# Antibody Fv design against a Gemmatimonadota oxidative damage protection protein

Target, oxidative damage protection protein from Gemmatimonadota: MSDVTCVRCSQTRERMAAPPFRNALGDRIFDSICRTCWTEWLQHQTAVINHYGLDLRDPRAREFLTSQTETFLFGQPQS

Starting Fv, numbered sequentially along each chain: VH: QVQLVQSGAEVKKPGASVKVSCKASGYTFTTSLIHWVRQAPGQGLEWIGKIFPLLDKTHFNQKFEDRATLTVDRSTSTVYMELSSLRSEDTAVYYCAKLELYERSYWGQGTTVTVSS VL: DIQMTQSPSSLSASVGDRVTITCRTSGNEEYSLAWYQQKPGKAPKLLIYNGYTLADAVPSRFSGSGSGTDYTLTISSLQPEDFATYYCQHLGGPVATFGGGTKVEIK

The predicted pose of the binder on its target:
């Protein structure tokens, strides 16, 4: 079992079990975000999806949600 | 600065429609929601609905679903709220508002709509 | 649609009192509850967003707490300028219902 020094909360806490996505963003999240902050995002993500009425079959909605994920975890989207 | 500027006061007869505009500036229009809220004289705040301009996605309070329409003009960063089949109980101040999950809210100045015979 | 039950509907208190206003949602998925202050003739002013975070320039005597379906706005030491009506609003779902309001009167 391993810990990560989380870039969001600045605490050294339990690491996530696996990357949340199979891409560069997923790897970045796995390497730098603790399980606690990821769990906070998942709770928040539900609010975002419902608040904006996102249909995740729409690629524009997925792109928007990705931007929101990056802002929440890292402060700004990576471009 | 974020700014929401609404169209002027309206006087309407029962059965008519009203269309109120809300011009937004100072932020990225397409990626923020605009909500519509009304307040009848001496009453509380009543949420009408919202629009997400990026996707043209709307949601309405069930009470208004059959009479309210929200549209956007992206070229002018303007949202329109239209309320049809007006009744005297629709007399209220109508606000547009930018309400986000994590940030301060921004409210238009309000538009008084009076419905009288 | 989500129902927002706000209580009390009104209260009277003295300067310096601790005032508590509650808001209960009918849903279980609320993570973004907002609190507003409204004075007569003015648009509402945001006090608290996301259940507990103070908006900019809001005095620290205001605080928000709660989770799930039950939320509380607290004014730790009521001031004369706090005479107003307070509203909660659910923002985390497809509808964004307001509570019925709580009118706070200063004795």
């Amino acid at each position: 079992m391993s810990d990560v020094t989380c870039v969001r909360c600045s605490q050294t806490r339990e690491r996530m079990a696996a990357p949340p996505f199979r891409n560069a963003l997923g790897d970045r999240i796995f390497d730098s975000i603790c399980r606690t902050c990821w769990t906070e995002w998942l709770q928040h993500q539900t609010a975002v999806i419902n608040h904006y009425g996102l249909d995740l079959r729409d690629p524009r909605a997925r792109e928007f949600l990705t931007s929101q994920t990056e802002t929440f975890l890292f402060g700004q989207p990576q471009s | 600065q974020v700014q929401l500027v609404q169209s002027g006061a309206e006087v309407k007869k029962p059965g008519a429609s009203v269309k109120v505009s809300c011009k937004a500036s100072g932020y990225t229009f397409t990626t923020s929601l605009i909500h519509w809220v009304r307040q009848a004289p001496g009453q509380g705040l009543e949420w009408i609905g919202k629009i997400f301009p990026l996707l043209d996605k709307t949601h309405f309070n069930q009470k208004f679903e059959d009479r309210a329409t929200l549209t956007v003009d992206r070229s002018t960063s303007t949202v329109y709220m239209e309320l049809s089949s007006l009744r005297s109980e629709d007399t209220a101040v109508y606000y547009c508002a930018k309400l986000e999950l994590y940030e301060r809210s921004y409210w238009g100045q309000g538009t008084t709509v009076t419905v009288s015979s | 649609d989500i129902q927002m039950t706000q209580s009390p509907s009104s209260l009277s208190a003295s300067v310096g009192d601790r005032v508590t206003i509650t808001c209960r949602t009918s849903g279980n998925e609320e993570y973004s509850l907002a609190w507003y202050q409204q004075k007569p003739g003015k648009a509402p002013k945001l006090l608290i967003y996301n259940g507990y975070t103070l908006a900019d320039a809001v005095p620290s005597r205001f605080s928000g707490s709660g989770s799930g379906t039950d939320y509380t706005l607290t004014i730790s030491s009521l001031q004369p300028e706090d005479f107003a009506t307070y509203y909660c609003q659910h923002l985390g779902g497809p509808v964004a219902t307001f509570g019925g309001g709580t009118k706070v009167e200063i004795k």

All structures and binding outcomes here were predicted from modelled interfaces, not measured.

## The heavy-chain loops

With heavy-chain L33->F in CDR-H1, the mutant was predicted to bind less well than the starting design. The leucine had packed against target H51 and Y52, whereas the phenylalanine mutant could not be placed reliably on the target. A rigid ring may have been too bulky for the space beside those side chains.

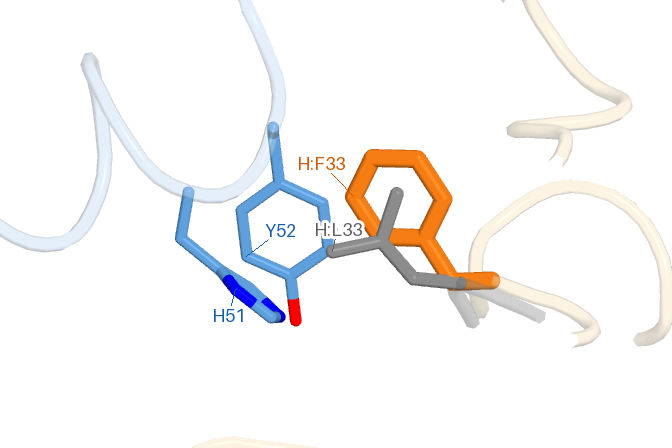
Heavy-chain L33->F beside target H51 and Y52, with the old side chain in gray, the new one in orange and target residues in blue. Each close-up shows one of several predicted models, with close polar atoms joined by dashes; the text follows the consensus of the predictions, so the two can differ.

The heavy-chain E100->D form, altered in CDR-H3, performed on a par with the running best in the predictions. The glutamate had hydrogen-bonded to target Y52, while the shorter aspartate only grazed target H51 and Y52. That bond apparently contributed little, and E100 was retained.

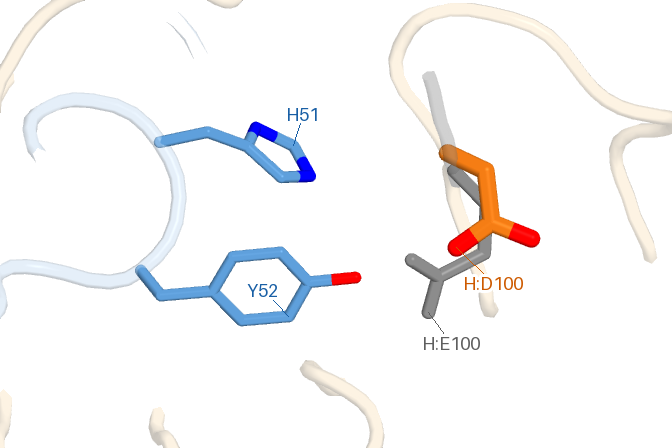
Heavy-chain E100->D with target H51 and Y52.

For heavy-chain L54->P in CDR-H2, predicted affinity was severely compromised. The leucine had rested against target F64, and no dependable binding arrangement emerged with proline. Proline offers less hydrophobic reach and restricts the backbone, so it may have both removed the packing and distorted the loop.

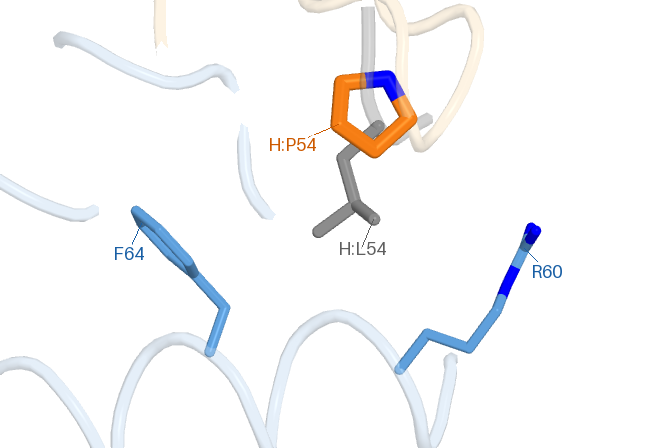
Heavy-chain L54->P with target R60 and F64.

Engineered into CDR-H1, heavy-chain T31->R tightened predicted binding. The threonine had simply packed on target F64. Arginine kept that contact and added a salt bridge to target E63 and a hydrogen bond to target S67. Its long aliphatic stem probably let it lie against the ring while its charged tip reached polar neighbors. This mutant became the running best.

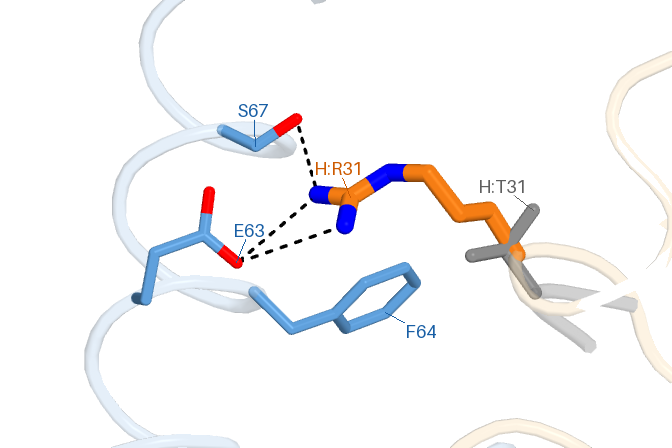
Heavy-chain T31->R with target E63, F64 and S67.

## The light-chain loops and CDR-H3

When light-chain D56->V was made in CDR-L2, predicted binding stayed put. Neither aspartate nor valine made lasting contact with the target, which probably explained why exchanging a charge for a hydrophobic group mattered so little. The substitution was not kept.

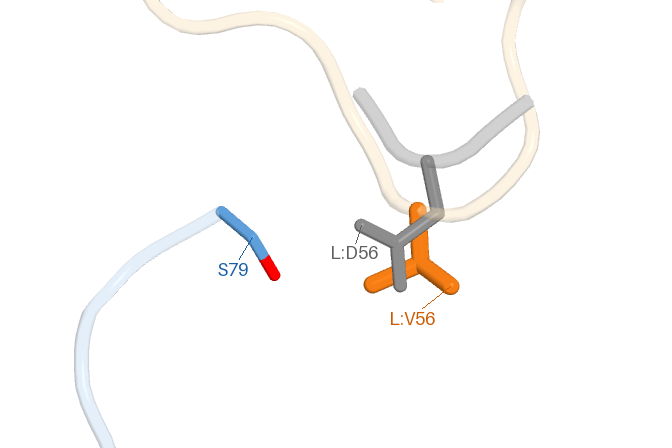
Light-chain D56->V with target S79.

With light-chain L91->T in CDR-L3, the mutant matched the running best as a predicted binder. The leucine only brushed target H51 in this model, and the smaller threonine made no consistent contact. There seemed to be little packing to lose, and L91 stayed.

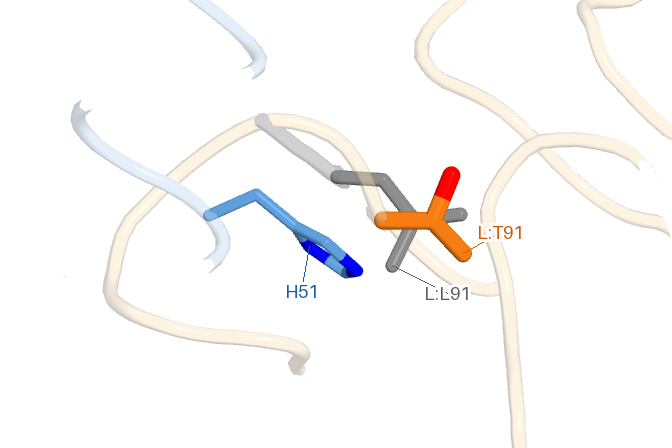
Light-chain L91->T with target H51.

The heavy-chain L99->D form, altered in CDR-H3, was predicted to perform better than the running best. The leucine had hydrogen-bonded to target H51 through its backbone, whereas aspartate did so with its side chain, and a carboxylate is a natural partner for a histidine ring. Heavy-chain L101 also gained a backbone hydrogen bond to target Y52.

Meanwhile, heavy-chain R31 lost its salt bridge to target E63, and heavy-chain E100 lost its bond to target Y52. The net gain suggested that neither was essential. D99 was carried forward alongside R31.

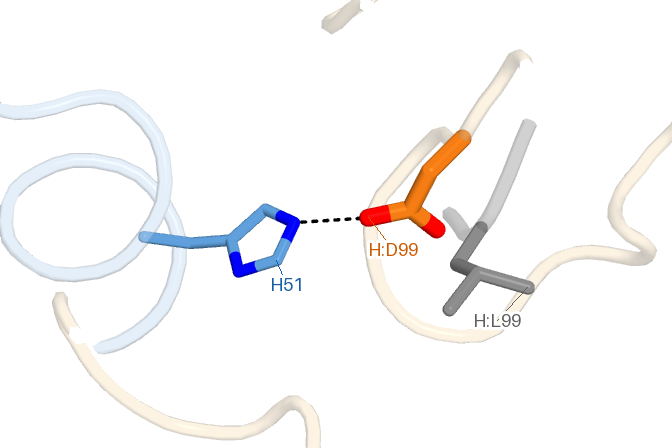
Heavy-chain L99->D with target H51.

For light-chain T53->P in CDR-L2, computed affinity was compromised. Neither residue contacted the target consistently, but the backbone hydrogen bond from light-chain L91 to target H51 disappeared. Proline may have acted indirectly by shifting the light-chain loops, although the contacts did not establish this. T53 was retained.

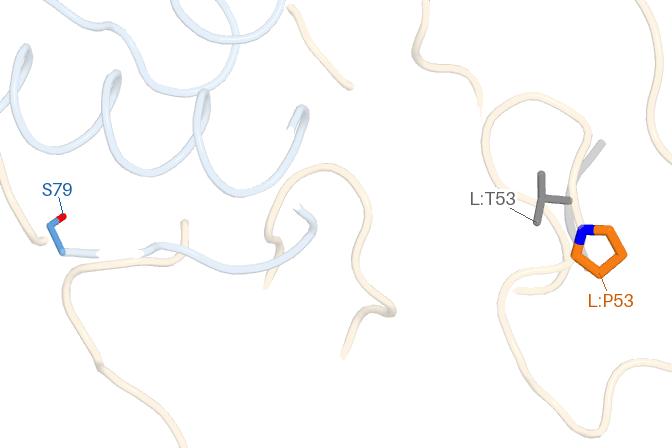
Light-chain T53->P with target S79.

Introduced into CDR-H3, heavy-chain R104->S preserved predicted binding. Neither arginine nor serine engaged the target in a sustained way. Elsewhere, heavy-chain Y102 gained a hydrogen bond to target H44 and light-chain L91 packed on target H51, while heavy-chain D99 lost its bond to H51. These shifts may have offset one another, and the running best was unchanged.

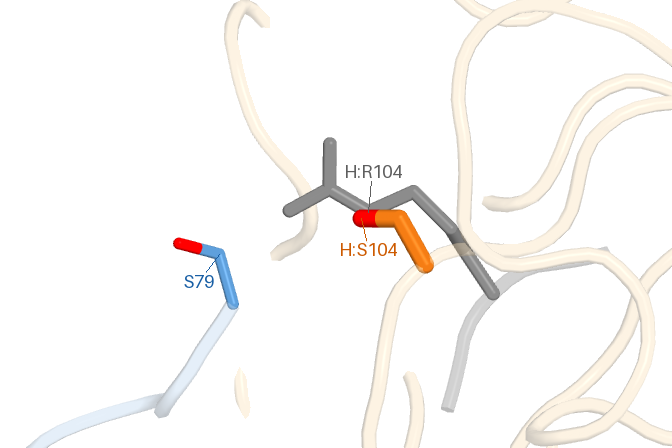
Heavy-chain R104->S with target S79.

## CDR-H2 and the target's hydrophobic patch

When heavy-chain F52->D was made, predicted binding went down sharply. The phenylalanine had packed against a hydrophobic patch formed by target Y52, L54 and F64, and the aspartate mutant found no convincing position on the target. A small, charged side chain would be expected to leave that patch uncovered and to be costly to bury.

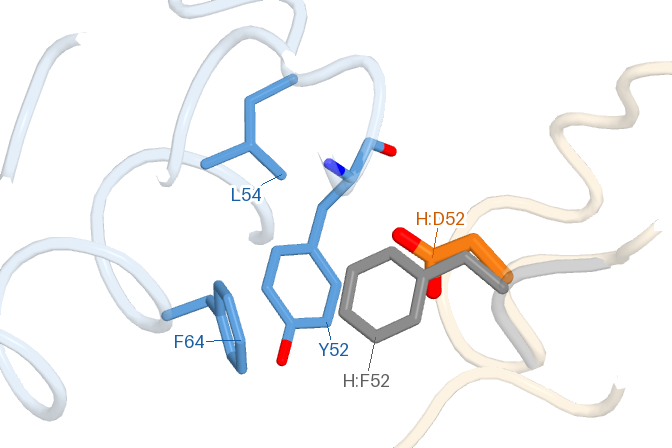
Heavy-chain F52->D, overlaid on the earlier design's pose, with target Y52, L54 and F64.

With heavy-chain L54->F, the running best remained the better predicted binder. Like leucine, phenylalanine packed on target F64 and made a backbone hydrogen bond to target R60. It also packed against R60, and heavy-chain Y102 gained a hydrogen bond to target H44, so the contacts did not explain the decline. Taken with the proline result, this suggested that leucine's size and flexibility suited the site.

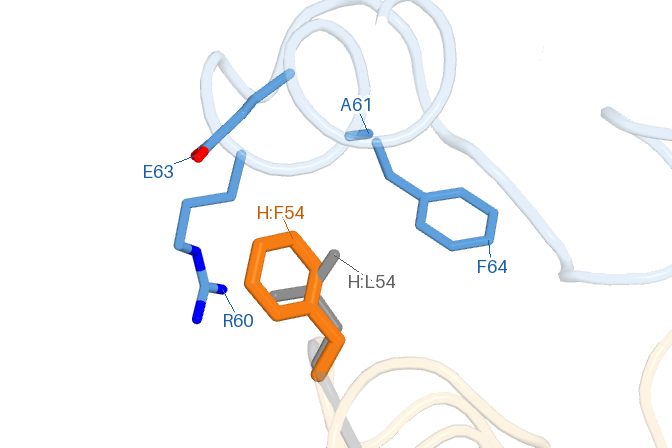
Heavy-chain L54->F with target R60, A61, E63 and F64.

The heavy-chain F52->W form performed far worse than the running best in the predictions. Phenylalanine's packing on target Y52, L54 and F64 gave way to an interface that could not be modelled with confidence. Tryptophan is aromatic too, but its larger ring system probably did not fit. Together with the aspartate result, this implied that the site needed both nonpolar character and a close match in size.

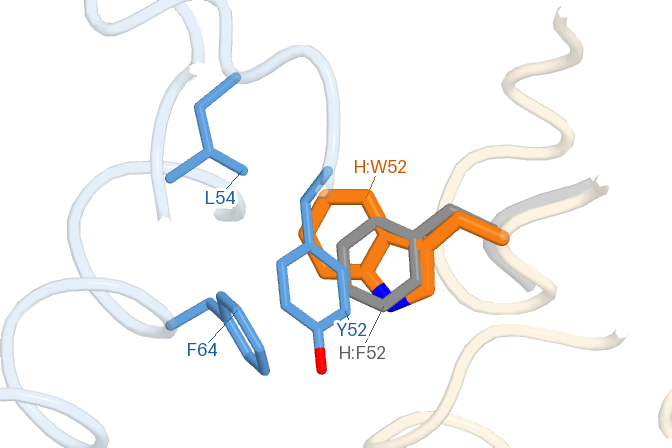
Heavy-chain F52->W with target Y52, L54 and F64.

## CDR-L3 and CDR-H1 around target H51

For light-chain L91->T, now tested with heavy-chain D99 present, predicted affinity was unaltered. Both residues hydrogen-bonded to target H51 through the backbone, an interaction that needs no particular side chain. Heavy-chain L101 lost its backbone bond to target Y52 at no evident cost. L91 again stayed.

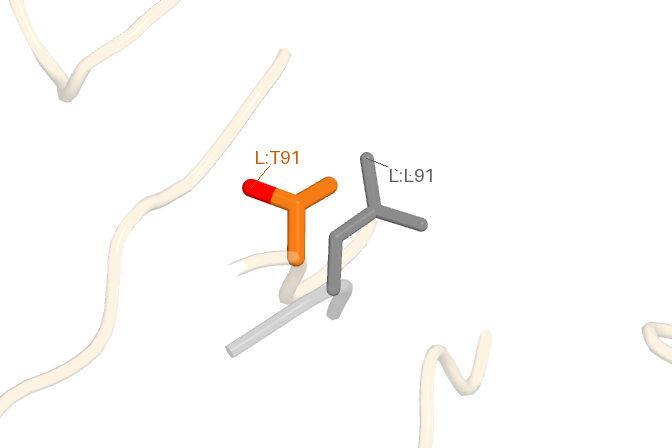
Light-chain L91->T, with no target residue close enough to be drawn.

Engineered into the running best, heavy-chain L33->Y greatly loosened predicted binding. The leucine had packed on target H51 and Y52, whereas the tyrosine mutant, like the earlier phenylalanine one, had no trustworthy bound arrangement. Both results pointed to a space too tight for an aromatic ring, and L33 was retained.

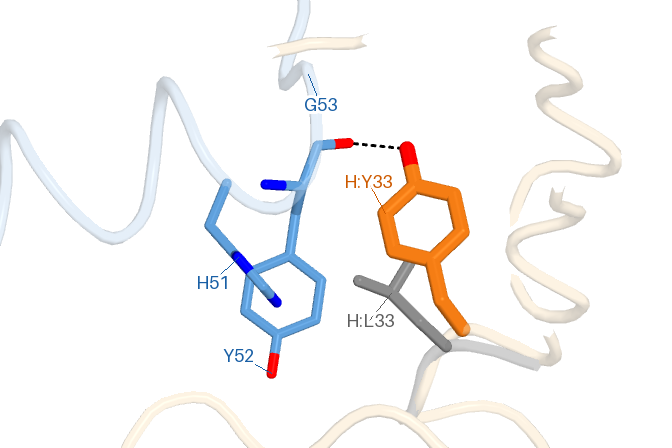
Heavy-chain L33->Y with target H51, Y52 and G53.

When light-chain G92->L was made in CDR-L3, predicted binding went up. Glycine had made no lasting contact, while leucine packed on target A47 and H51, apparently filling unused space along the helix. New hydrogen bonds linked heavy-chain K50 and the backbone of light-chain G93 to target H51, and heavy-chain Y102 to target H44. Heavy-chain L101 gave up its packing on target A47. The gain may have reflected this wider adjustment as well as the leucine itself, and the substitution was kept.

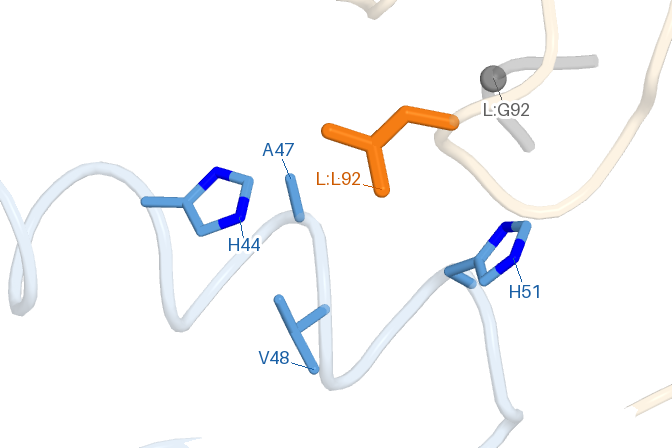
Light-chain G92->L with target H44, A47, V48 and H51.

## The final design

The best design overall combined heavy-chain T31->R + heavy-chain L99->D + light-chain G92->L. It was predicted to bind far better than the start, with moderate confidence in the modelled interface.

Final Fv: VH: QVQLVQSGAEVKKPGASVKVSCKASGYTFTRSLIHWVRQAPGQGLEWIGKIFPLLDKTHFNQKFEDRATLTVDRSTSTVYMELSSLRSEDTAVYYCAKDELYERSYWGQGTTVTVSS VL: DIQMTQSPSSLSASVGDRVTITCRTSGNEEYSLAWYQQKPGKAPKLLIYNGYTLADAVPSRFSGSGSGTDYTLTISSLQPEDFATYYCQHLLGPVATFGGGTKVEIK

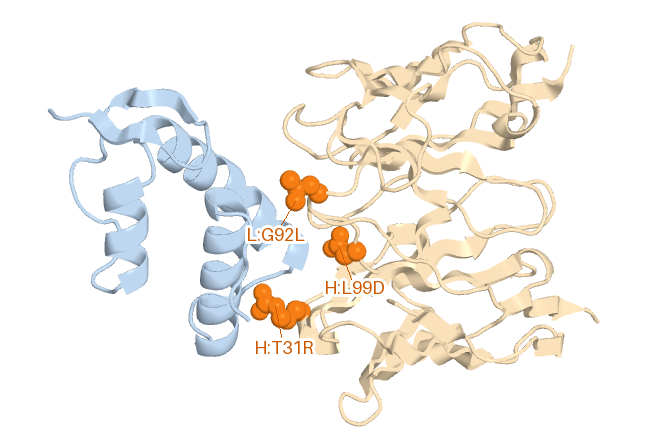
The whole final complex, with the target in pale blue, the binder in pale orange and side chains that differ from the start as orange spheres.

## What the target wants from a binder

The predictions favored surrounding target H51 with both packing and hydrogen bonds. Leucines at heavy-chain 33 and 101 and light-chain 91 and 92 supplied the packing, although threonine served equally at 91. Heavy-chain D99 and K50 and the CDR-L3 backbone supplied the polar partners. Nearby, heavy-chain Y102 engaged target H44, though it was never varied.

At the patch formed by target Y52, L54 and F64, the predictions favored closely fitting nonpolar side chains: phenylalanine at heavy-chain 52 and leucine at heavy-chain 54. At its edge, they preferred arginine to threonine at heavy-chain 31, where it packed on target F64 and hydrogen-bonded to target S67 in the final model.

They disfavored aromatic rings at heavy-chain 33 and 54, aspartate or tryptophan at heavy-chain 52, and proline at heavy-chain 54 or light-chain 53. The substitutions tried at heavy-chain 100 and 104 and light-chain 56 made little difference. Overall, the modelled gains came from extending contact around target H51 and F64 while leaving the snug hydrophobic center intact.